# Mutating a minibinder against FlgN

The target was the FlgN protein from Hydrogenoanaerobacterium.

Target sequence: MNEIKVTMDLLHQKKELFLSYEQTTNQMLDCDIEEMEIFFNRREELIEKIDAINAKIAQAAEQDTSSVLLQAIKNKCARNDLPEHLLCVFDLSQTVFSVINRISNIEPQIMARLMQSKTELENLIKSTNNTPKIAKYLNTVNPTYESGTFLNFKK

Starting binder sequence: DIEKLIVKNYRLRFRIFLRNLPDNPDSRKILKKIAEEFQEVVGSSDMDIELAEIFLEKVEEAE

The predicted pose of the binder on its target:
């Protein structure tokens, strides 16, 4: 078995899983807050698949007793220190890392949405508590929801 | 509960990035930023504050 070819196939699968994770994360920028948990669950499923791929990559890398393949996978050495036949592994791993970097740049916007939604729901509850019947109903139906709903009921 | 989703998201982000980013200074900056944001967000929960400190220690060990 050619561990380099197996590693390349697994790294391609890993890249596709992280691209799907990125796509899911982008959907969370535009989704309704109600839908957030669906996307969190989808990302968690992707993480489980990525962990399984990593286990298979580790197994393939163990076939190389020199540990040079593992260094290429993890980018633990300079590109110039690698044999030419391992540069494709190094470069594909770099591509996977760049996708992860893009995801890390999106994540603060997701957190900002969650924090803003929490704050707006708290303000909505405070405002509607001056209308006891409506406030009681809203507290049972919309415990974590966005302020937009509140404005629809003001008039 | 939106606070539980926030905490869960930080735990999953740290897990996936720690296991999948290269061990270099740029990756450590990303992980440190995640841990510091978690520490700022968790509020008064002693368990979550301790977990955030564990995340920061893991970033420093990766050096």
């Amino acid at each position: 078995m050619n561990e380099i070819k197996v590693t390349m196939d697994l790294l391609h699968q890993k890249k596709e899983l992280f691209l799907s994770y990125e796509q899911t994360t982008n959907q969370m920028l535009d989704c309704d807050i109600e839908e957030m948990e669906i996307f969190f669950n989808r990302r968690e499923e992707l993480i489980e698949k990525i962990d399984a791929i990593n286990a298979k990559i580790a197994q393939a890398a163990e076939q190389d007793t020199s540990s040079v393949l593992l260094q290429a996978i993890k980018n633990k050495c300079a590109r110039n220190d690698l044999p030419e036949h391992l540069l494709c592994v190094f470069d594909l791993s770099q591509t996977v890392f760049s996708v992860i970097n893009r995801i890390s740049n999106i994540e603060p916007q997701i957190m900002a949405r969650l924090m803003q939604s929490k704050t707006e729901l708290e303000n909505l509850i405070k405002s509607t508590n001056n209308t006891p019947k409506i406030a009681k109903y809203l507290n049972t139906v919309n415990p974590t929801y966005e302020s937009g709903t509140f404005l629809n009921f003001k008039k | 509960d939106i606070e539980k989703l926030i905490v869960k998201n930080y735990r999953l982000r740290f897990r996936i990035f720690l296991r999948n980013l290269p061990d270099n200074p740029d990756s450590r900056k990303i992980l440190k930023k995640i841990a510091e944001e978690f520490q700022e967000v968790v509020g008064s929960s002693d368990m979550d504050i301790e977990l955030a400190e564990i995340f920061l220690e893991k970033v420093e060990e990766a050096e």

All structures and outcomes here were computed, so each verdict reflects a predicted interface rather than a measured affinity.

1. The first candidate changed the binder's N to Y at position 9 and N to Q at position 20. N9 had lain against target F40 and M111 and hydrogen-bonded to R43, while N20 had touched target F18 and hydrogen-bonded to K14 and N54. Predicted affinity fell sharply, and no reliable complex emerged. Either larger side chain may have crowded its site.

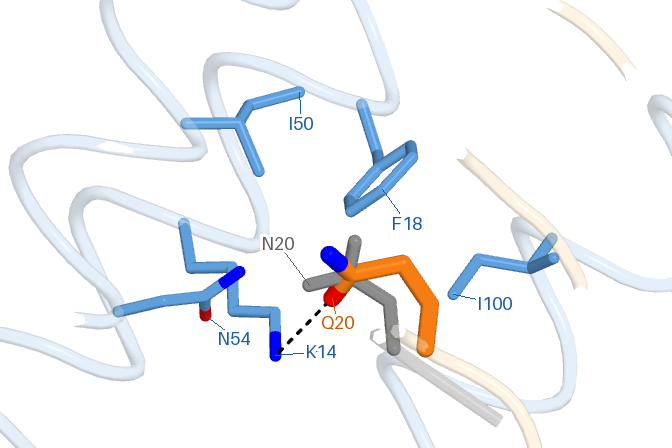
N to Q at position 20, with the old side chain gray, the new one orange, and target residues including K14, F18 and N54 blue. Only one of the repeated predictions is pictured each time, with dashes for its possible hydrogen bonds; the text follows the consensus of the predictions, so the two can differ.

2. Next came E to D at position 3 and N to F at position 20. E3 had formed a salt bridge with target K118, and N20 had linked target K14 and N54. Predicted binding was greatly reduced, leaving the binder's placement uncertain. Phenylalanine cannot make asparagine's hydrogen bonds, though the shorter acid may also have contributed.

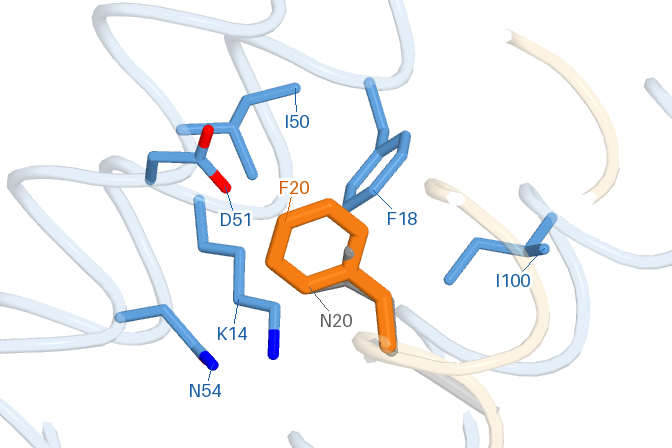
N to F at position 20, near target K14, F18 and N54.

3. This candidate carried D to S at position 1 and L to A at position 12. D1 had no lasting target contact, whereas L12 had rested on target E44 and I47. Predicted binding was essentially unchanged, and the starting design remained the current lead. A12 only grazed target Y21, E44 and I47, and binder K8 lost its salt bridge to E44, suggesting that neither leucine's bulk nor that bridge was essential.

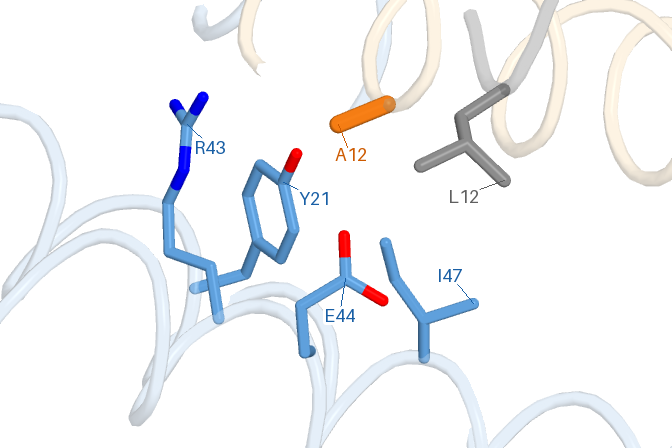
L to A at position 12, with target Y21, E44 and I47.

4. D to S at position 1 was then paired with F to Y at position 17, whose ring had contacted target I100, I103 and S104. Predicted binding improved, and both mutations entered the current lead. Y17 kept I100 and S104, while S1 had no steady partner. A hydroxyl may suit this partly polar patch, but no new hydrogen bond appeared, and tyrosine was not tested alone.

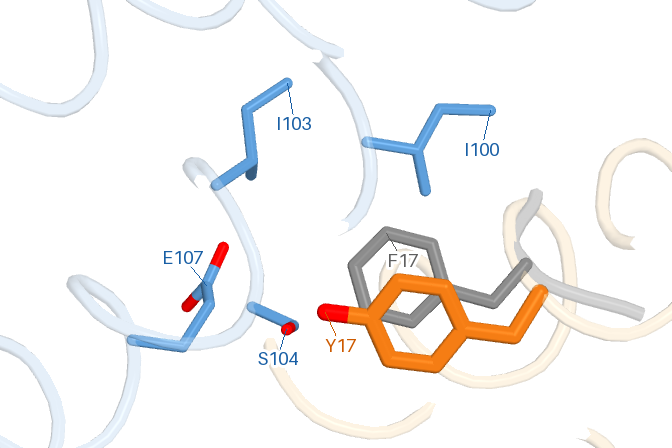
F to Y at position 17, beside target I100, I103 and S104.

5. A single mutation, K to V at position 8, replaced a lysine that lay on target F40, hydrogen-bonded to N41 and paired with E44. It was predicted to weaken binding severely, and the binder could not be placed reliably. Valine lacks lysine's reach and charge and is less comfortable in a helix, any of which could have mattered.

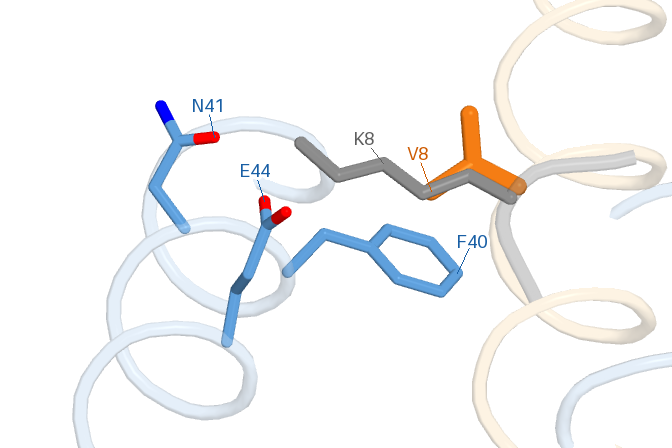
K to V at position 8, overlaid on the earlier design's pose, with target F40, N41 and E44.

6. N to S at position 9 came with N to R at position 20, removing the amides that hydrogen-bonded to target R43 and to target K14 and N54, respectively. The candidate badly underperformed the current lead in silico and gave no dependable binding mode. A long, positive arginine beside K14 was a plausible cause, although the two mutations were not separated.

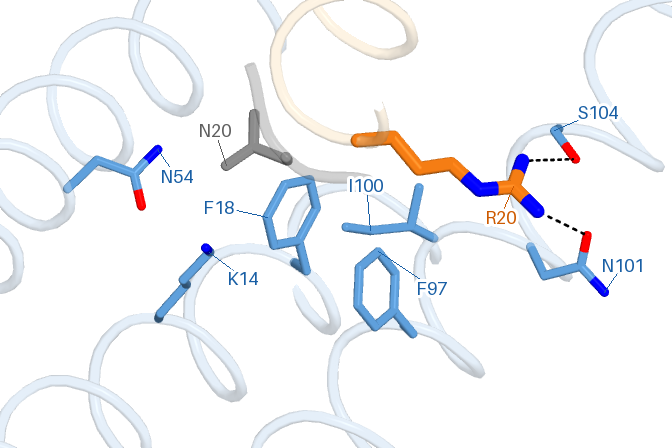
N to R at position 20, among target K14, F18, N54 and F97.

7. In the loop after the binder's first helix, P to W at position 22 replaced a proline that sat against target F97. Predicted affinity dropped steeply. W22 lay against target K74 instead, and binder L21 took up contact with F97. Proline's compact, rigid ring probably set the loop against F97 in a way that the bulky indole could not.

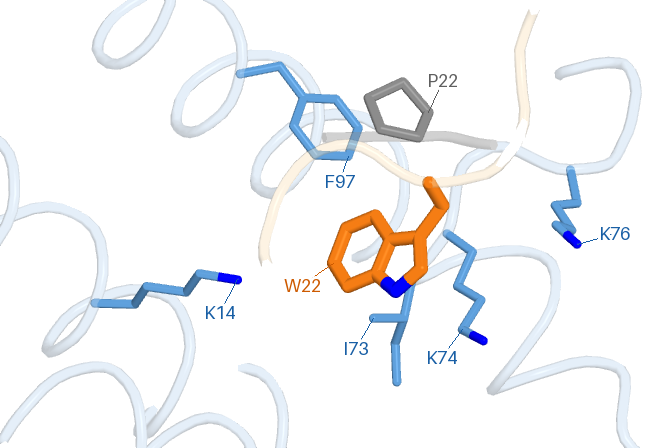
P to W at position 22, with target K74, K76 and F97.

8. Three mutations came together: L to R at position 5, R to Y at position 19 and L to A at position 21. L5 had touched target E37, F40 and L114, R19 had paired with target D51, and L21 had covered target I100. The set was predicted to impair binding heavily, with no trustworthy complex to inspect. Losing two hydrophobic side chains and a salt bridge offered several possible causes.

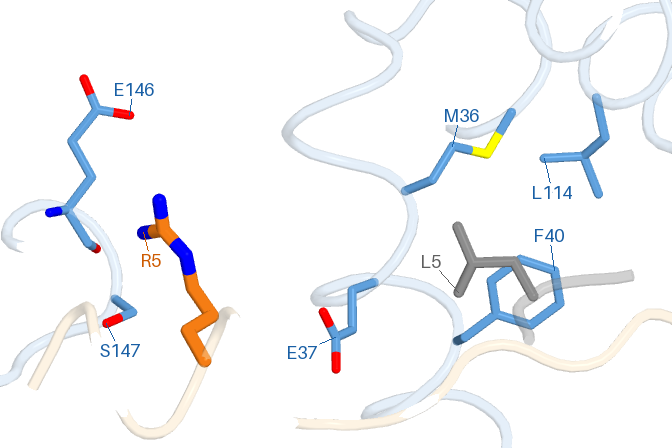
L to R at position 5, overlaid on the earlier design's pose, near target E37, F40 and L114.

9. This candidate combined K to I at position 8, Y to L at position 10 and R to W at position 13. On the target, the lysine had engaged F40, N41 and E44, the tyrosine M111, and the arginine E107. Predicted binding was much reduced. I8 kept only F40, L10 stayed on M111, W13 hydrogen-bonded to E107, and binder I6 gained target M115. Losing lysine may have been costly, as with valine, but the blame could not be apportioned.

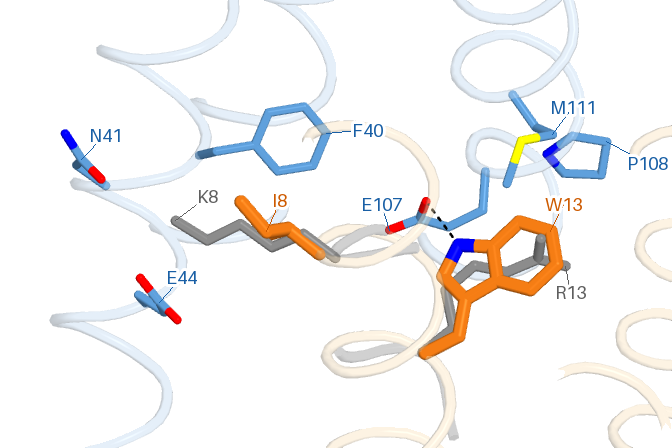
R to W at position 13 and K to I at position 8, with target F40, N41, E44 and E107.

10. R to K at position 19 exchanged the basic residue paired with target D51. Predicted affinity fell. K19 still made the salt bridge, so the contacts did not explain the loss; arginine's broader guanidinium may simply meet the carboxylate with better geometry.

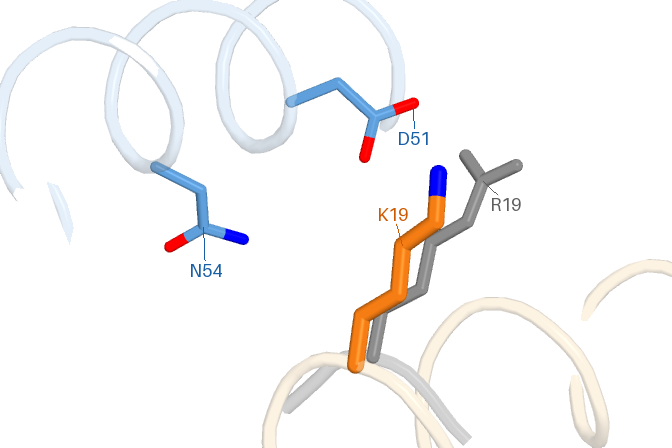
R to K at position 19, beside target D51 and N54.

11. Next were I to M at position 6, Y to L at position 10 and S to D at position 44. I6 had touched target M111 and L114, Y10 had shared M111, and binder S44 lay in a loop without steady target contact. The candidate underperformed in silico. Those contacts survived, M6 added target M115, and binder E3 no longer sat near the like-charged target E122, none of which accounted for the decline.

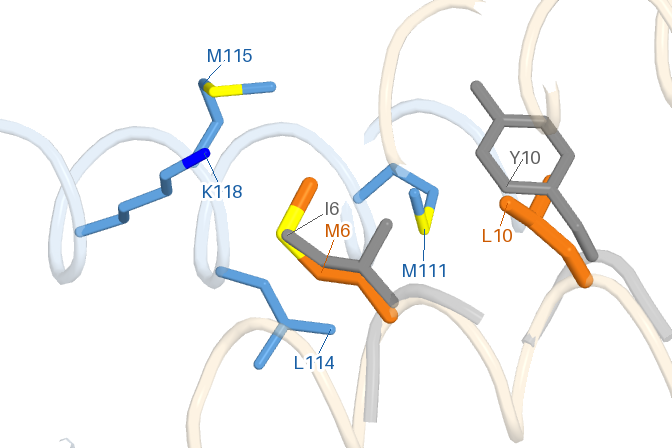
I to M at position 6 and Y to L at position 10, with target M111, L114 and M115.

12. L to T at position 12, R to W at position 13 and R to T at position 19 replaced the partners of target E44 and I47, of E107, and of D51, respectively. Together they were predicted to weaken binding. T12 kept I47 and hydrogen-bonded to E44, and W13 lay on target E107 and P108. However, T19 merely brushed target N54, and binder K8 lost its bridge to E44. Giving up the D51 pairing was a likely cost, given how sensitive position 19 had been.

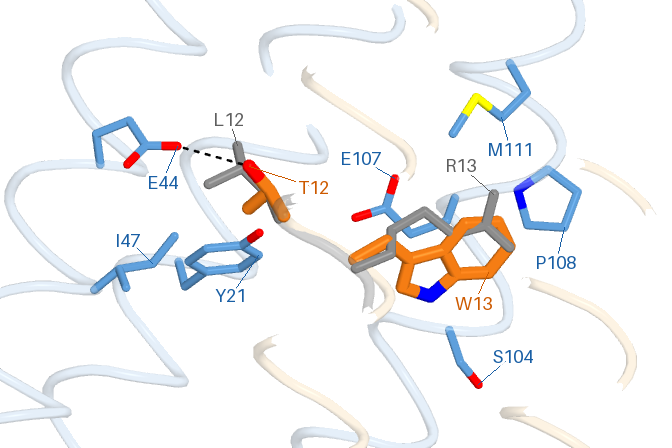
L to T at position 12 and R to W at position 13, with target E44, I47, E107 and P108.

13. N to L at position 20 was combined with P to K at position 22. The asparagine had bonded to target K14 and N54, and the proline had rested on target F97. Predicted affinity fell a long way, and the modelled docking became unreliable. Leucine approximates asparagine's size without its hydrogen bonds, and lysine may have loosened the loop.

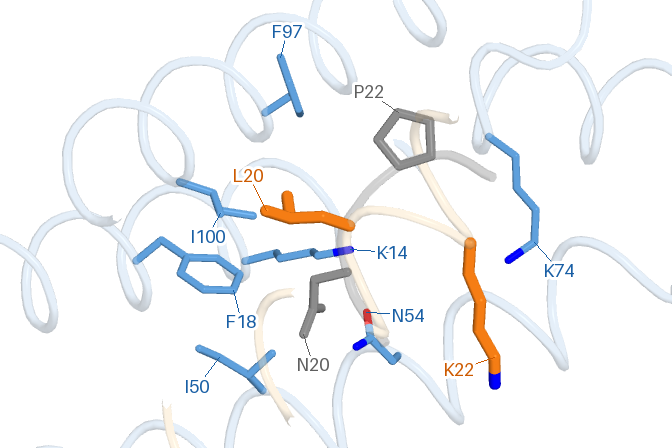
N to L at position 20 and P to K at position 22, near target K14, N54 and F97.

14. I to L at position 6 shifted a methyl branch in the side chain lying on target M111 and L114. Predicted binding was reduced. L6 retained both partners and reached target M115, while binder E3 again left the vicinity of target E122. As with methionine, the contacts gave no explanation, though isoleucine's shape may fit this patch more closely.

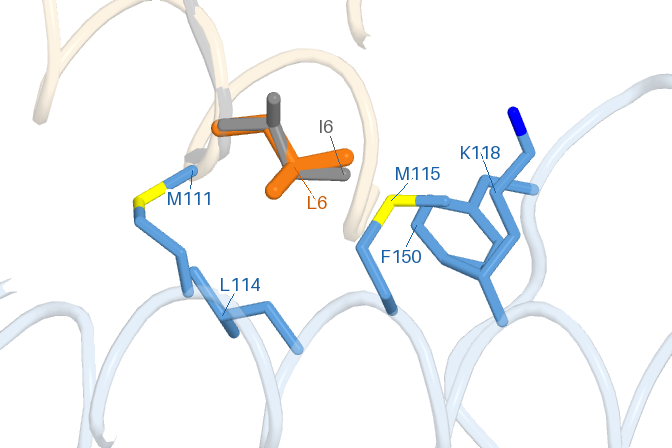
I to L at position 6, against target M111, L114 and M115.

15. This candidate had I to F at position 2 and I to T at position 6. I2 had leaned on target K118, and I6 on target M111 and L114. It underperformed the current lead by a wide margin in silico, with no convincing bound arrangement. A hydroxyl on that hydrophobic patch was probably unfavorable, but the larger ring at position 2 could also have interfered.

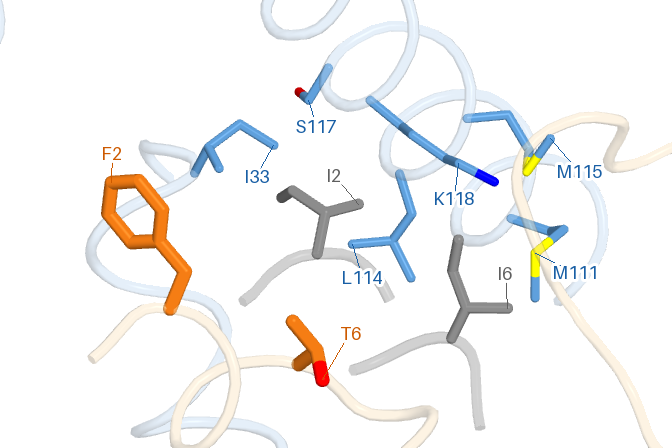
I to F at position 2 and I to T at position 6, overlaid on the earlier design's pose, with target M111, L114 and K118.

16. L to F at position 5 enlarged the residue seated among target E37, F40 and L114. The mutation was predicted to impair binding. F5 kept those neighbors and added target L151, and binder I6 gained target M115. The contacts alone did not explain the result; perhaps the flat ring fitted less comfortably than leucine.

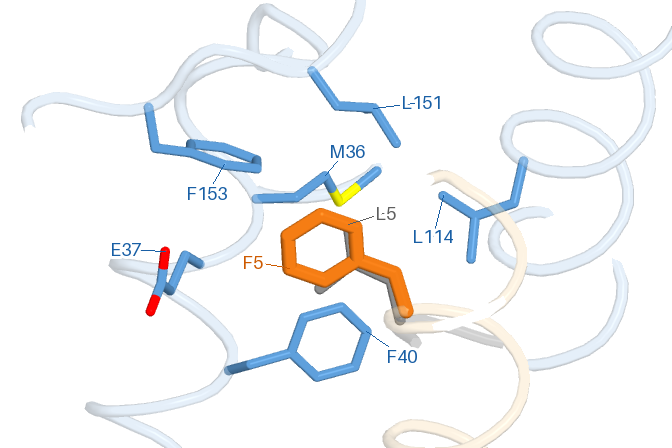
L to F at position 5, among target E37, F40, L114 and L151.

17. L to Q at position 12 altered the residue resting on target E44 and I47. Predicted affinity rose, and this candidate became the current lead. Q12 kept I47 while hydrogen-bonding to target R43, E44 and the backbone of F40. Binder R15 replaced K8 as the salt-bridge partner of E44, K8 released target N41, and binder L5 reached target M36. Glutamine apparently had the length and polarity to satisfy groups that leucine and alanine could not, and that threonine had only partly engaged.

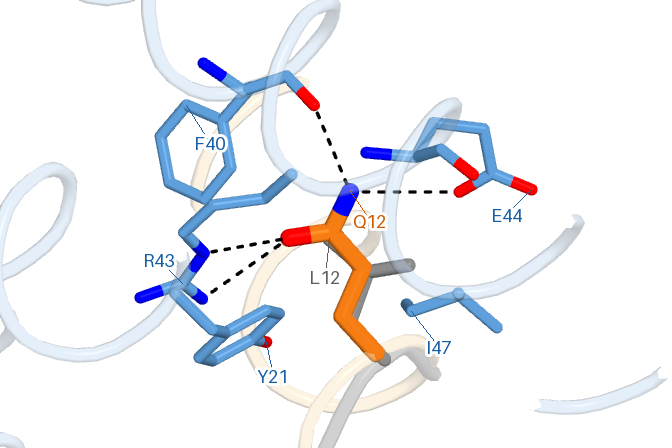
L to Q at position 12, with target F40, R43, E44 and I47.

18. N to S at position 9 was joined by V to A at position 42 and M to A at position 47. In the current lead, N9 touched target F40 and M111 and hydrogen-bonded to E107, while V42 and M47, in the binder's second and third helices, had no persistent target contact. The trio was predicted to strengthen binding and was carried forward. S9 touched only F40, so no added contact explained the gain. A smaller residue may have seated the helix better, or the alanines may have adjusted the binder's own packing. The result also cast more suspicion on R20 in candidate 6.

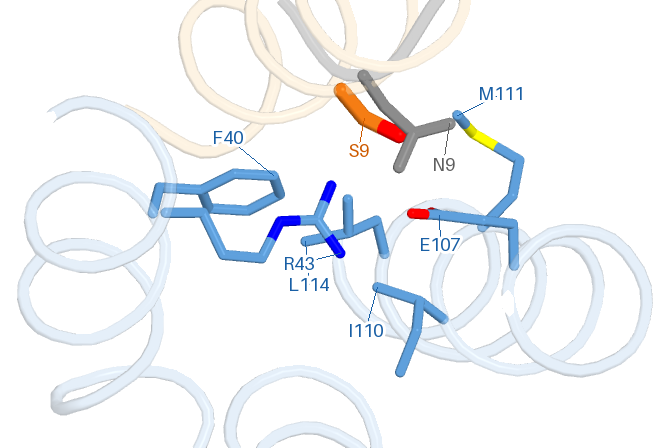
N to S at position 9, near target F40, R43, E107 and M111.

19. E to K at position 3 came with I to V at position 16. E3 by then had no steady target partner, while I16 nestled among target F18, Y21 and I47. Predicted binding was about the same, and neither mutation was kept. K3 touched target K118 and V16 preserved isoleucine's contacts, suggesting that this site tolerated a slightly smaller hydrophobic residue.

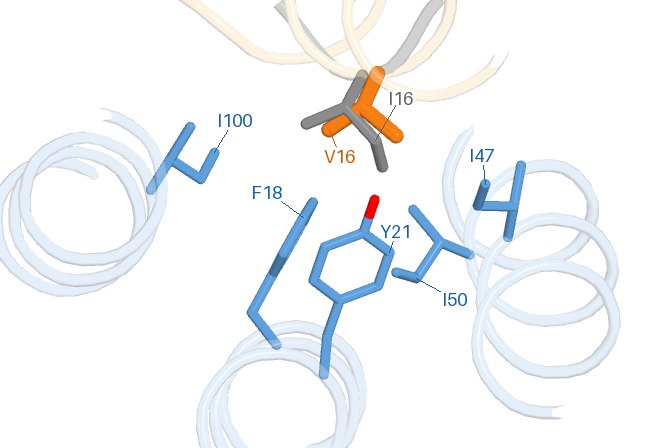
I to V at position 16, among target F18, Y21 and I47.

The best design was candidate 18, which far outperformed the starting binder in silico and had a confidently predicted interface. It carried D to S at position 1, N to S at position 9, L to Q at position 12, F to Y at position 17, V to A at position 42 and M to A at position 47.

Final binder sequence: SIEKLIVKSYRQRFRIYLRNLPDNPDSRKILKKIAEEFQEVAGSSDADIELAEIFLEKVEEAE

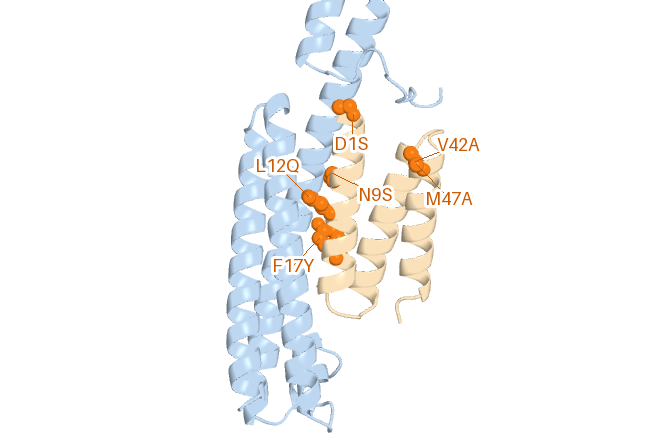
The whole final complex, with the target pale blue, the binder pale orange, and side chains that differ from the start as orange spheres.

The predictions favored an interface carried by the binder's first helix and the following loop. Its hydrophobic contacts called for moderately sized side chains: leucine at position 5 against target F40 and L114, isoleucine at 6 against M111 and L114, isoleucine or perhaps valine at 16 against F18, Y21 and I47, and proline at 22 against F97. Its polar contacts were best served by glutamine at 12 for target R43, E44 and the F40 backbone, arginine at 19 for D51, and lysine at 8, which ended up across F40 and paired with E37. Serine at 9 and tyrosine at 17 were also favored, though only tested alongside other mutations.

The predictions argued against aromatic bulk at positions 5 and 22, branched hydrophobic residues at 8, and even conservative swaps at 6 and 19. They also favored keeping binder N20 between target K14 and N54, since every candidate that replaced it, always with another mutation, lost a reliable complex. Extra contacts often failed to raise predicted affinity, and the clearest single gain came from matching a polar side chain to the polar target groups around it.